# Reading a Nanobody Interface, Change by Change

The target is a bacteriophage protein from Pasteurellaceae, and the sequence shown may be only one domain of it.

Target sequence: MAKPEIDLDVIKQHLRIDHDLDDDLLEEYAETALEVAQQHIGKVFGSDNTSETIKFTKSIKVGCLMYIGHLYANREMTSESMAIMRVIPMSVESLWNPYREPAIY

Starting nanobody, with residues numbered sequentially along the chain: DVQLVESGGGVVQPGGSLRLSCVASGYTGSFELMGWYRQAPGKEREKVAHILNPGIPVYADSAKGRFTISRDESKNTVYLQMNSLRPEDTAAYYCRAITSYGHRTYWGQGTLVTVSS

This is the structural model for those sequences.
């Protein structure tokens, strides 16, 4: 099963970025967001909704884009501030929380 | 200028362990992200793991459960503990870092890991 990816172009459009200077960072942030979403939901992305897997839905993707934006907006903060900035914002949690329960089919 | 120097590679038998280290020098600030990539003969370079400052670790599927990434912020050093090594882990392993300010990407020269009986 191919892992979900978030296209760099989609990320840059979401954040209104019109240059390539931060492409490497944005790609790493995207992978970070996917991992954080899975850890928060408690499931891995897959083709079916099961007790262990979850489909990568549009609402999860929007949450990932928001989290990437959160990381990007705070990318130049001091090291003291970085631990606080890694906390998942409530708006992002709201998009992921509905998926924390086992799938019913 | 920023320099990343990897160490800890070598030849190991299947099932064995290695610990890679990467020390960054020539930069007085912090790194937003440090990580490891690898390139096996005839293949494209692929992510193994990365870790943010402070640490959210992210692993490729091939590394999950066997490899552990960690960093020592005080030494600008990132580590990769590789356990239960397999022949398909044979590759050159490269350190990557992205600076907190300016978001510049740097790569190390690589360290060779060979897993063979």
């Amino acid at each position: 099963m191919a892992k979900p990816e978030i296209d760099l172009d989609v990320i840059k459009q979401h954040l209104r970025i019109d240059h390539d200077l931060d492409d490497d960072l944005l790609e790493e942030y995207a992978e970070t967001a996917l991992e954080v979403a899975q850890q928060h939901i408690g499931k891995v992305f897959g083709s079916d909704n099961t007790s262990e897997t979850i489909k990568f839905t549009k609402s999860i993707k929007v949450g990932c884009l928001m989290y990437i934006g959160h990381l990007y907006a705070n990318r130049e903060m001091t090291s003291e501030s970085m631990a606080i900035m890694r906390v998942i914002p409530m708006s992002v949690e709201s998009l992921w929380n509905p998926y924390r329960e086992p799938a019913i089919y | 200028d920023v320099q990343l120097v990897e160490s800890g590679g070598g030849v190991v038998q299947p099932g064995g362990s290695l610990r890679l280290s990467c020390v960054a020098s020539g930069y007085t600030g912090s790194f937003e992200l440090m990580g490891w990539y690898r390139q096996a003969p005839g293949k494209e370079r692929e992510k193994v793991a990365h870790i943010l400052n402070p640490g959210i670790p992210v692993y490729a599927d091939s590394a999950k459960g066997r490899f552990t990434i960690s960093r020592d912020e005080s030494k600008n050093t990132v580590y990769l503990q590789m356990n239960s090594l397999r022949p398909e882990d044979t590759a050159a392993y490269y350190c990557r870092a992205i600076t907190s300010y300016g978001h510049r990407t740097y790569w190390g020269q690589g360290t060779l890991v060979t897993v063979s009986s």

The structures here are model predictions, and every effect described is read from the score such a model gave the interface, so nothing was measured.

## The second and third binding loops

Round 1 made two changes to the starting design, Leu52Gln in CDR2 and Thr105Ala in CDR3, and predicted binding became much weaker. In the starting design, Leu52 packed against Thr32 and Arg86 on the target's helices, while Thr105 hydrogen-bonded to the target's Asp24. Neither new side chain was placed reliably by the model. A likely reason is that Gln is more polar than the Leu it replaced and Ala cannot form the side-chain hydrogen bond that Thr can, but the round does not show which change mattered more. The starting design remained the best design so far.

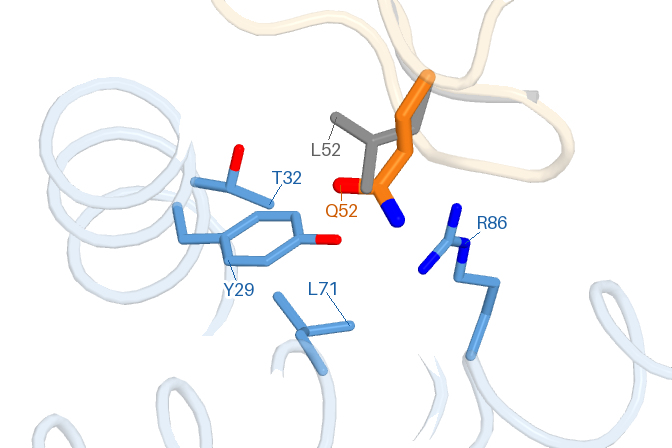
Close-up of Leu52Gln laid onto the earlier design's pose, with the old side chain in gray, the new one in orange and the target's Tyr29, Thr32, Leu71 and Arg86 in blue. Only one of the repeated predictions is pictured each time, with dashes for its possible hydrogen bonds; a bond that most other predictions lack is treated as absent in the text.

Round 2 paired Ser100Trp with His103Trp, both in CDR3, and the result scored far below the best design so far. Ser100 had made only slight contact with the target's Arg75 and Glu76. His103 had done more, hydrogen-bonding to the target's Asp22 and packing against its Leu25 and Arg75. The model gave no trustworthy position for either Trp. Two large aromatic side chains may simply have been too bulky for this stretch of the interface, though the two changes cannot be judged separately. The best design so far was kept.

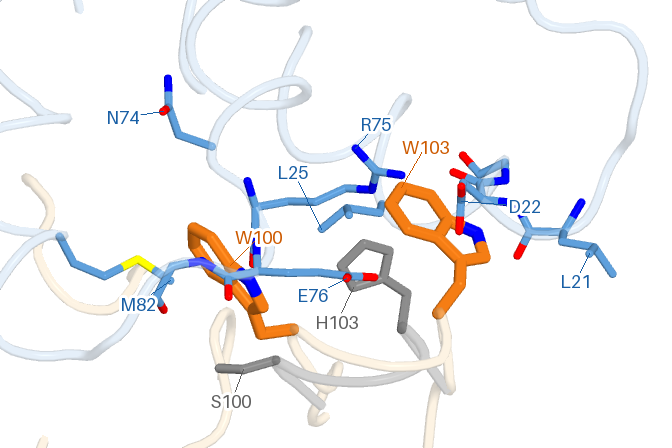
Close-up of Ser100Trp and His103Trp laid onto the earlier design's pose, with the target's Asp22, Leu25, Arg75, Glu76 and Met77 among the residues drawn.

In round 3 the change was Asn53Glu, in CDR2, and it underperformed the best design so far in silico. Asn53 had reached the target's Arg86 through a hydrogen bond from its own backbone, not from its side chain. An acidic side chain near a positively charged Arg might look promising, yet the model could not place Glu53 with confidence. The contacts do not explain the drop, and the best design so far stood.

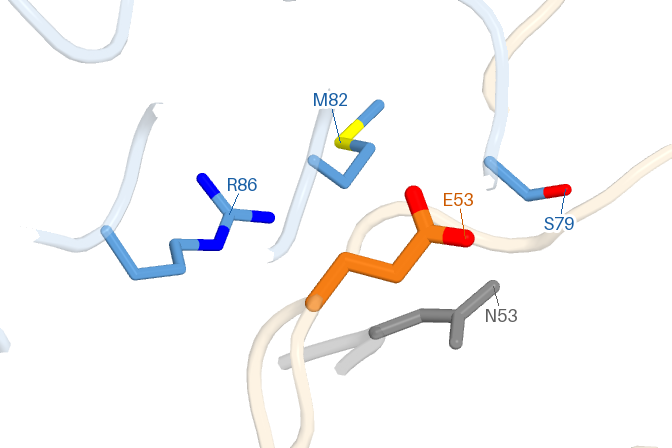
Close-up of Asn53Glu laid onto the earlier design's pose, with the target's Ser79, Met82 and Arg86.

Round 4 returned to CDR3 with Thr105Arg, and predicted binding was weaker. Thr105 had hydrogen-bonded to the target's Asp24. Arg carries a positive charge that could in principle suit that acid, but its modelled position was too uncertain to show any such pairing. One inference is that Arg is too large for a place that a small Thr had filled. The change was not carried forward.

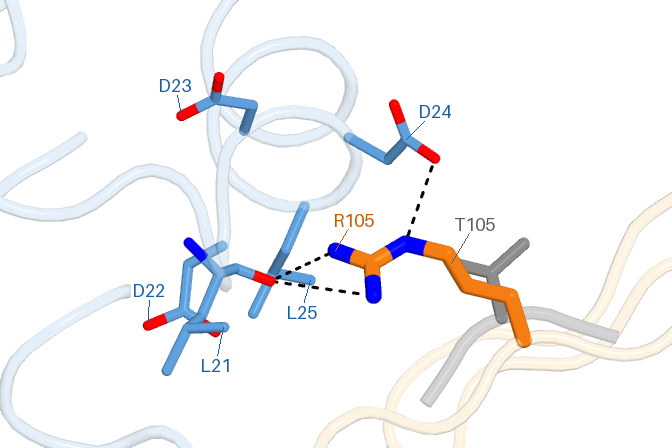
Close-up of Thr105Arg, with the target's Leu21, Asp22, Asp23, Asp24 and Leu25.

Round 5 changed one CDR2 residue, Leu52Asp, and the variant scored below the best design so far. Leu52 was still packing against the target's Thr32 and Arg86 before the change, and Asp52 had no dependable placement after it. The likely cost was the loss of a nonpolar side chain, which a small, charged one does not replace. Having Arg86 nearby did not rescue the acid in the prediction, and Leu52 was retained.

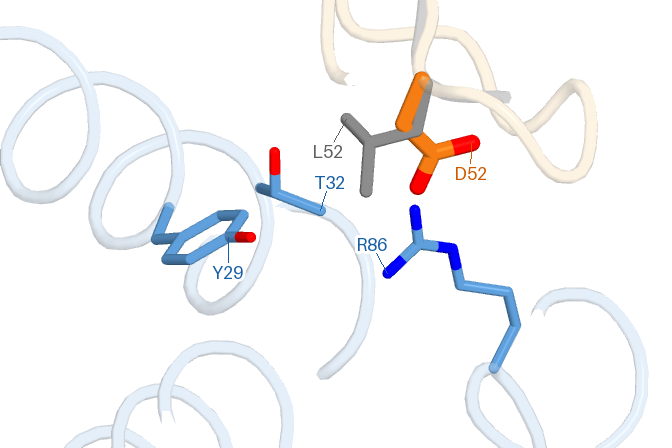
Close-up of Leu52Asp laid onto the earlier design's pose, with the target's Tyr29, Thr32 and Arg86.

Round 6 combined Asn53Asp in CDR2 with Arg96Gln in CDR3, and the pair fell far short of the best design so far in silico. Arg96 had formed salt bridges with the target's Asp24 and Glu28 and had also packed against Asp24. Asn53 had contributed its backbone hydrogen bond to the target's Arg86. Neither replacement was positioned convincingly. Gln is uncharged, so it cannot form Arg96's salt bridges, which may account for part of the drop; the share due to Asn53Asp is unknown. Both changes were dropped.

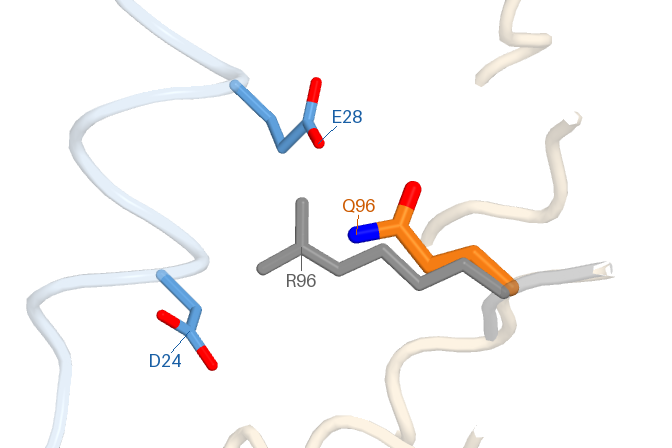
Close-up of Arg96Gln laid onto the earlier design's pose, with the target's Asp24 and Glu28.

## The first loop and the loop edges

Round 7 moved to CDR1 with Glu32Asp, and predicted binding was essentially unchanged. Glu32 had hydrogen-bonded to and packed against the target's Tyr29, and had formed a salt bridge with its Arg86. Asp32 made none of these contacts and packed against the target's Leu25 instead. Nearby, the backbone hydrogen bond to Arg86 passed from the binder's Asn53 to its Pro54. Asp keeps the negative charge of Glu, which may be why the shorter side chain cost so little. With no gain to justify a switch, the best design so far kept Glu32.

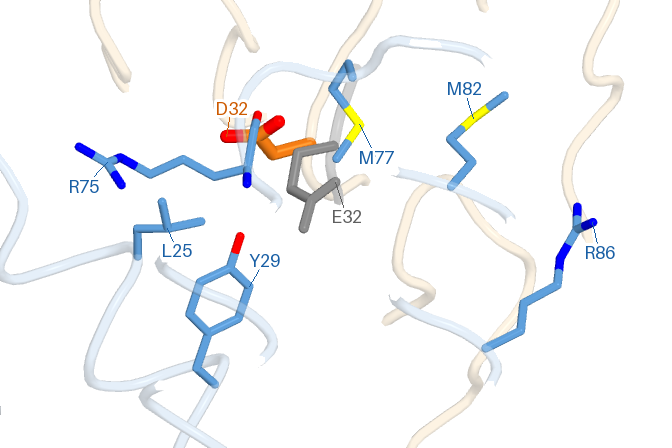
Close-up of Glu32Asp, with the target's Leu25, Tyr29, Arg75, Met77, Met82 and Arg86.

Round 8 introduced Pro57Ile in CDR2, and predicted binding was stronger. Position 57 lies at the edge of the interface: Pro57 had only grazed the target's Glu35, and Ile57 did little more, lightly touching Glu35 and Gln39. Elsewhere, the binder's Pro54 gained packing against the target's Arg86 and Thr105 gained packing against Asp24, while His50 no longer packed against Glu28. These modest shifts do not clearly explain the improvement. The design with Ile57 became the best design so far, and the next round built on it.

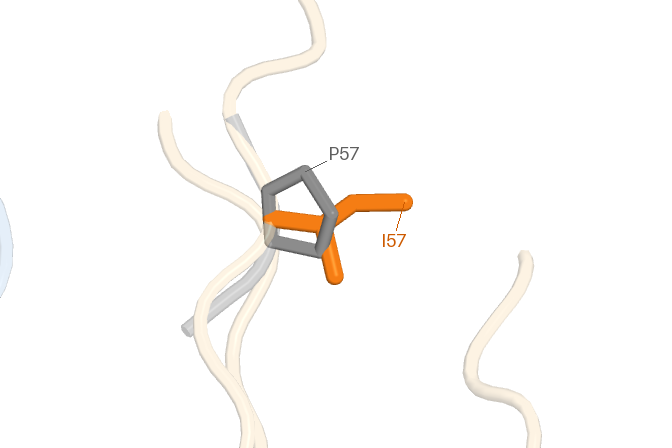
Close-up of Pro57Ile, where no target residue is close enough to be drawn.

Round 9 made two changes, Asn53Ser in CDR2 and Tyr101Asn in CDR3, and the design outperformed the best design so far in silico. Ser53 packed against the target's Met77, in place of the backbone hydrogen bond that Asn53 had made to Arg86. Residue 101 had no lasting contact with the target either before or after. Ser is small and uncharged, which may suit this spot better than the acids of earlier rounds, but the gain belongs to the pair and cannot be assigned to either change. Both were carried forward in the new best design so far.

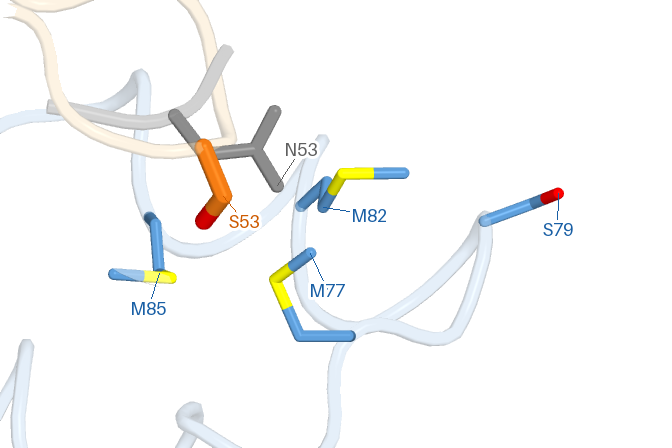
Close-up of Asn53Ser, with the target's Met77, Ser79, Met82 and Met85.

## The second loop along the target's helices

In round 10 the change was Val58Asn, in CDR2, and predicted binding was much weaker. Val58 had packed against Thr32 and Glu35, on one of the target's helices. Asn58 could not be placed with any certainty. Asn is polar where Val is not, so the likely loss is the nonpolar packing Val had supplied. Val58 stayed in the best design so far.

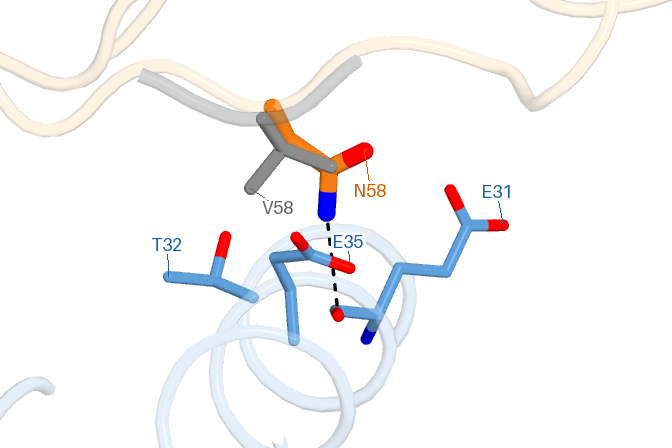
Close-up of Val58Asn, with the target's Glu31, Thr32 and Glu35.

Round 11 replaced another CDR2 residue, Pro54Tyr, and the variant scored far below the best design so far. Pro54 had packed against the target's Met82, Met85 and Arg86, and its backbone had hydrogen-bonded to Arg86. Tyr54 kept that backbone bond and packed against Leu71, Met77, Met82 and Met85, so its own contacts did not look poor. Around it, however, the binder's Glu32 lost its packing against the target's Leu25, and Leu52 lost its packing against Tyr29. A plausible reading is that the larger aromatic side chain disturbed its neighbors. Pro54 was kept.

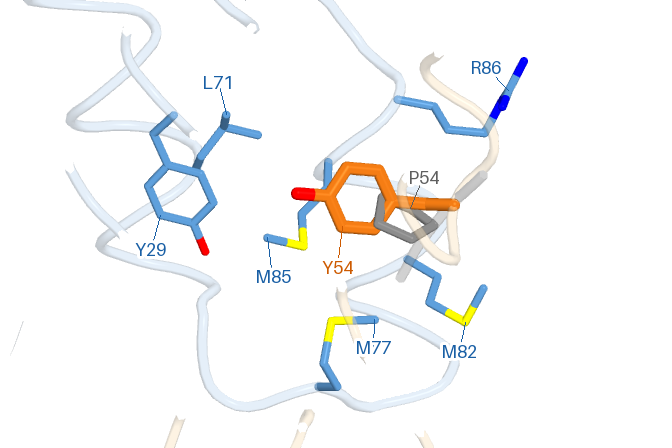
Close-up of Pro54Tyr, with the target's Tyr29, Leu71, Met77, Met82, Met85 and Arg86.

## The third loop beside the target's Asp24

Round 12 made the change Thr105Ile in CDR3, and predicted binding dropped sharply. Thr105 had hydrogen-bonded to the target's Asp24; Ile105 only packed against it. The binder's Glu32, Ser53 and Ile98 also lost packing, against the target's Leu25, Met77 and Asp24 respectively. Ile has no polar group in its side chain to offer an acid, which probably contributed to the loss. The best design so far kept Thr105.

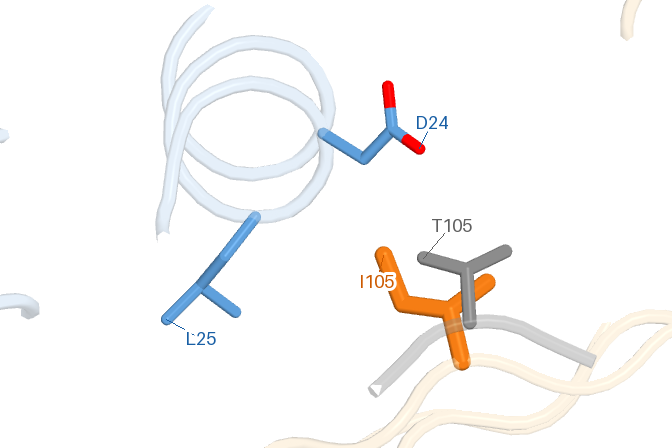
Close-up of Thr105Ile, with the target's Asp24 and Leu25.

Round 13 brought Arg96Lys, also in CDR3, and the variant scored above the best design so far. Arg96 had packed against the target's Asp24 and formed salt bridges with both Asp24 and Glu28. Lys96 retained the two salt bridges but not the packing. The preserved positive charge fits the acidic surroundings, although it does not explain why Lys should do better than Arg, which carries the same charge. Lys96 was carried forward as part of the new best design so far.

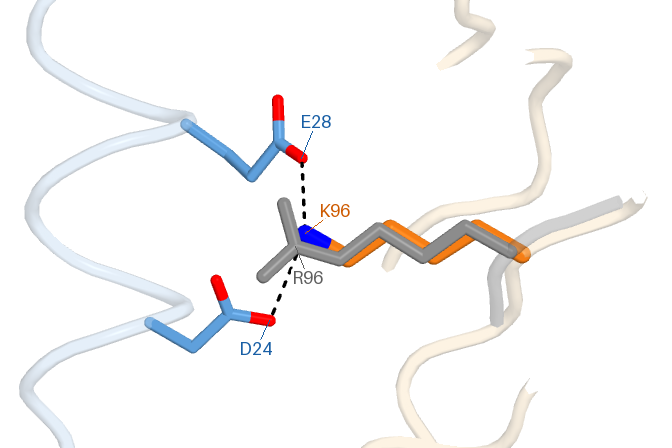
Close-up of Arg96Lys, with the target's Asp24 and Glu28.

Round 14 made Thr105Ile once more, now alongside Lys96, and the design fell well below the best design so far in silico. Thr105 was both hydrogen-bonded to and packed against the target's Asp24, and Ile105 kept only the packing. The side chain of the binder's His103 gained a hydrogen bond to the backbone of the target's Arg75, but Glu32, Ser53 and Ile98 lost the same packing contacts as in round 12. The likely cause is again a nonpolar side chain facing an acid. The best design so far was unchanged.

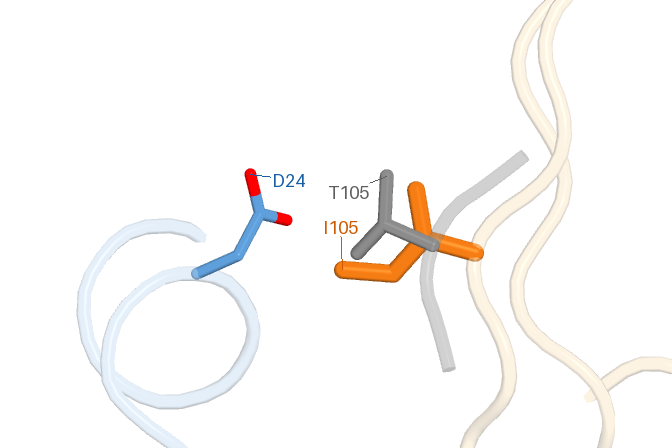
Close-up of Thr105Ile in the design carrying Lys96, with the target's Asp24.

## The second loop around Thr32

Round 15 came back to CDR2 with Val58Pro, and predicted binding was far weaker. Val58 had been packing against the target's Thr32 and Glu35, and the model offered no reliable position for Pro58. Pro is nonpolar, as Val is, so polarity alone cannot account for what happened at this position. The two side chains do differ in shape, and the packing Val supplied may depend on that. Val58 remained.

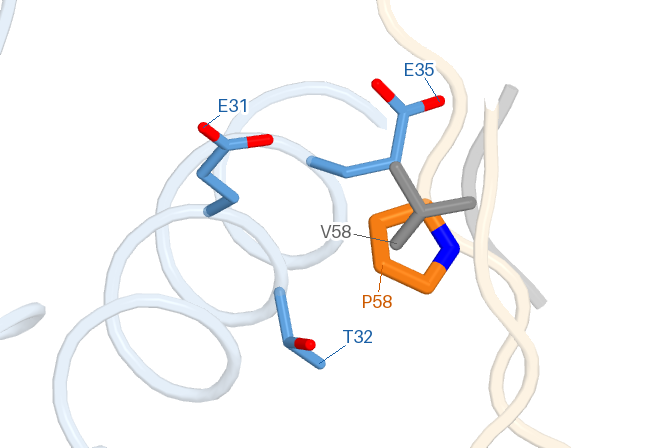
Close-up of Val58Pro, with the target's Glu31, Thr32 and Glu35.

Round 16 put a much larger side chain in CDR2 with Leu52Trp, and the result was far below the best design so far in silico. Leu52 had packed against the target's Tyr29 and Thr32. Trp52 touched more of the target, packing against Leu25, Glu28, Tyr29, Thr32 and Met85 and hydrogen-bonding to Thr32. Meanwhile, the binder's Glu32 lost its hydrogen bond to the target's Tyr29 and its packing against Leu25 and Met77. Trp's bulk may have displaced Glu32, at a cost the added contacts did not repay. Leu52 was kept.

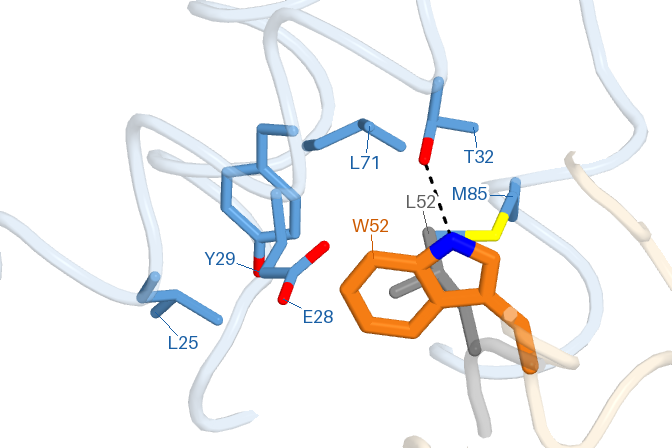
Close-up of Leu52Trp, with the target's Leu25, Glu28, Tyr29, Thr32, Leu71 and Met85.

## The first loop and its neighbor in the third

Round 17 combined Leu33His in CDR1 with Ile98Thr in CDR3, and predicted binding was much weaker. Leu33 had packed against the target's Glu28, and Ile98 against its Asp24 and Leu25. Neither His33 nor Thr98 settled into a position the model could support. Both changes swapped a nonpolar side chain for a more polar one, so lost nonpolar packing is a reasonable inference, with the blame left undivided. Neither change was adopted.

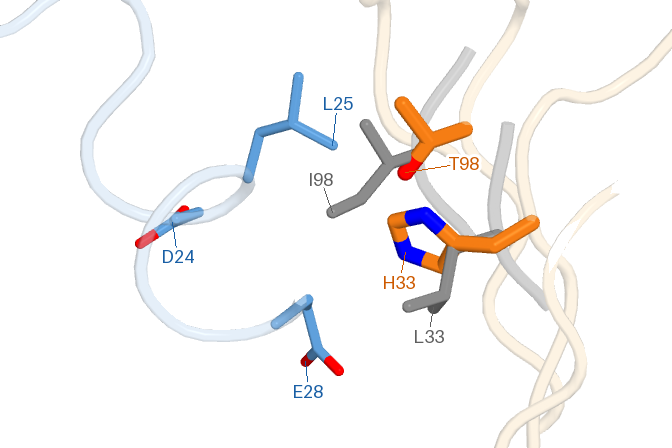
Close-up of Leu33His and Ile98Thr, with the target's Asp24, Leu25 and Glu28.

Round 18 made the change Glu32Met in CDR1, and the variant scored below the best design so far. Glu32 had packed against the target's Leu25, Tyr29 and Met77 and hydrogen-bonded to Tyr29. Met32 packed against Leu25, Arg75 and Met77, without that hydrogen bond. Asp32 had also lacked the bond in round 7 and still held level, so the missing negative charge is the likelier reason for this drop. Glu32 stayed.

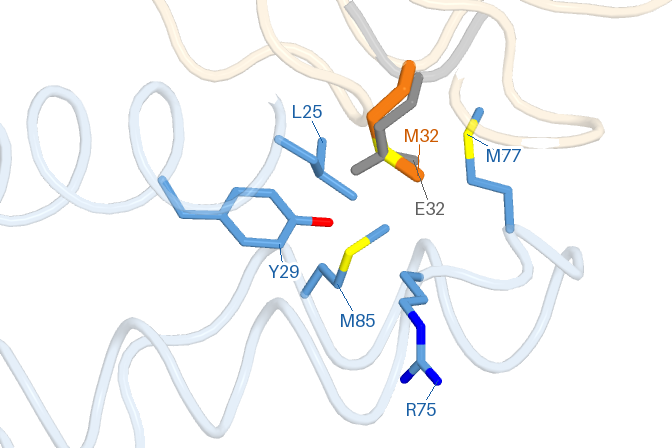
Close-up of Glu32Met, with the target's Leu25, Tyr29, Arg75, Met77 and Met85.

The overall best was therefore the design from round 13. It differs from the start by Asn53Ser, Pro57Ile, Arg96Lys and Tyr101Asn, and its predicted binding is far stronger, although the model is only moderately confident in the interface.

Final design: DVQLVESGGGVVQPGGSLRLSCVASGYTGSFELMGWYRQAPGKEREKVAHILSPGIIVYADSAKGRFTISRDESKNTVYLQMNSLRPEDTAAYYCKAITSNGHRTYWGQGTLVTVSS

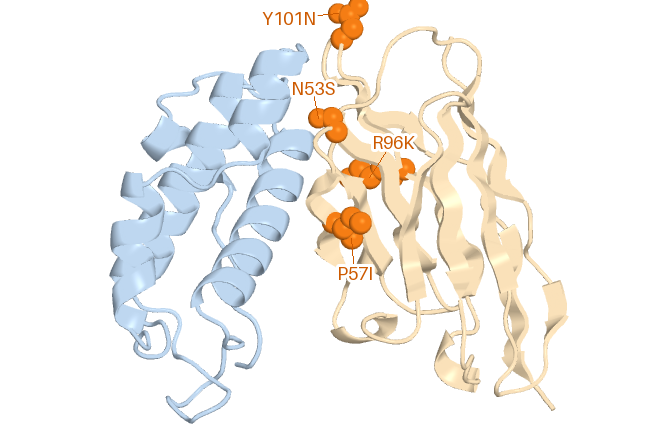
The whole final complex, with the target in pale blue, the binder in pale orange and the side chains that differ from the start as orange spheres.

## What this target wants from a binder

The predictions favor positive charge facing the target's acidic helix. At position 96, Lys scored above Arg, and both formed salt bridges with Asp24 and Glu28. Uncharged Gln did badly there, though only in company with Asn53Asp. In the final model, Lys47 pairs with Glu28 and Glu31, and Lys64 with Glu35; neither was varied, so their importance rests on contacts alone.

Between these charges, the predictions favor nonpolar side chains of moderate size. Leu52 outscored Asp and Trp, and Gln also failed there, in a paired round. Val58 outscored both Asn and Pro. Leu33 and Ile98 probably belong to the same group, but they were changed only together. At position 54, compact Pro was favored over Tyr.

Other positions call for particular chemistry. Position 105, beside Asp24, favors a small side chain that can hydrogen-bond: Thr outscored Arg and Ile, and Ala failed alongside Leu52Gln. Position 32 favors an acid, with Glu and Asp level and Met behind. At position 53, Glu was unfavorable, while Ser appeared in a winning pair whose credit cannot be divided. Ile57 helped from the edge of the interface, for reasons the contacts do not reveal.

What to avoid, on this evidence, is bulk at positions 52 and 54, and probably around 100 and 103, where two Trp changes failed together. It is also unwise to judge a change by its contact count: Trp52 touched more of the target than Leu52 did, yet its predicted binding was much weaker. A new side chain has to suit its own site without costing its neighbors theirs.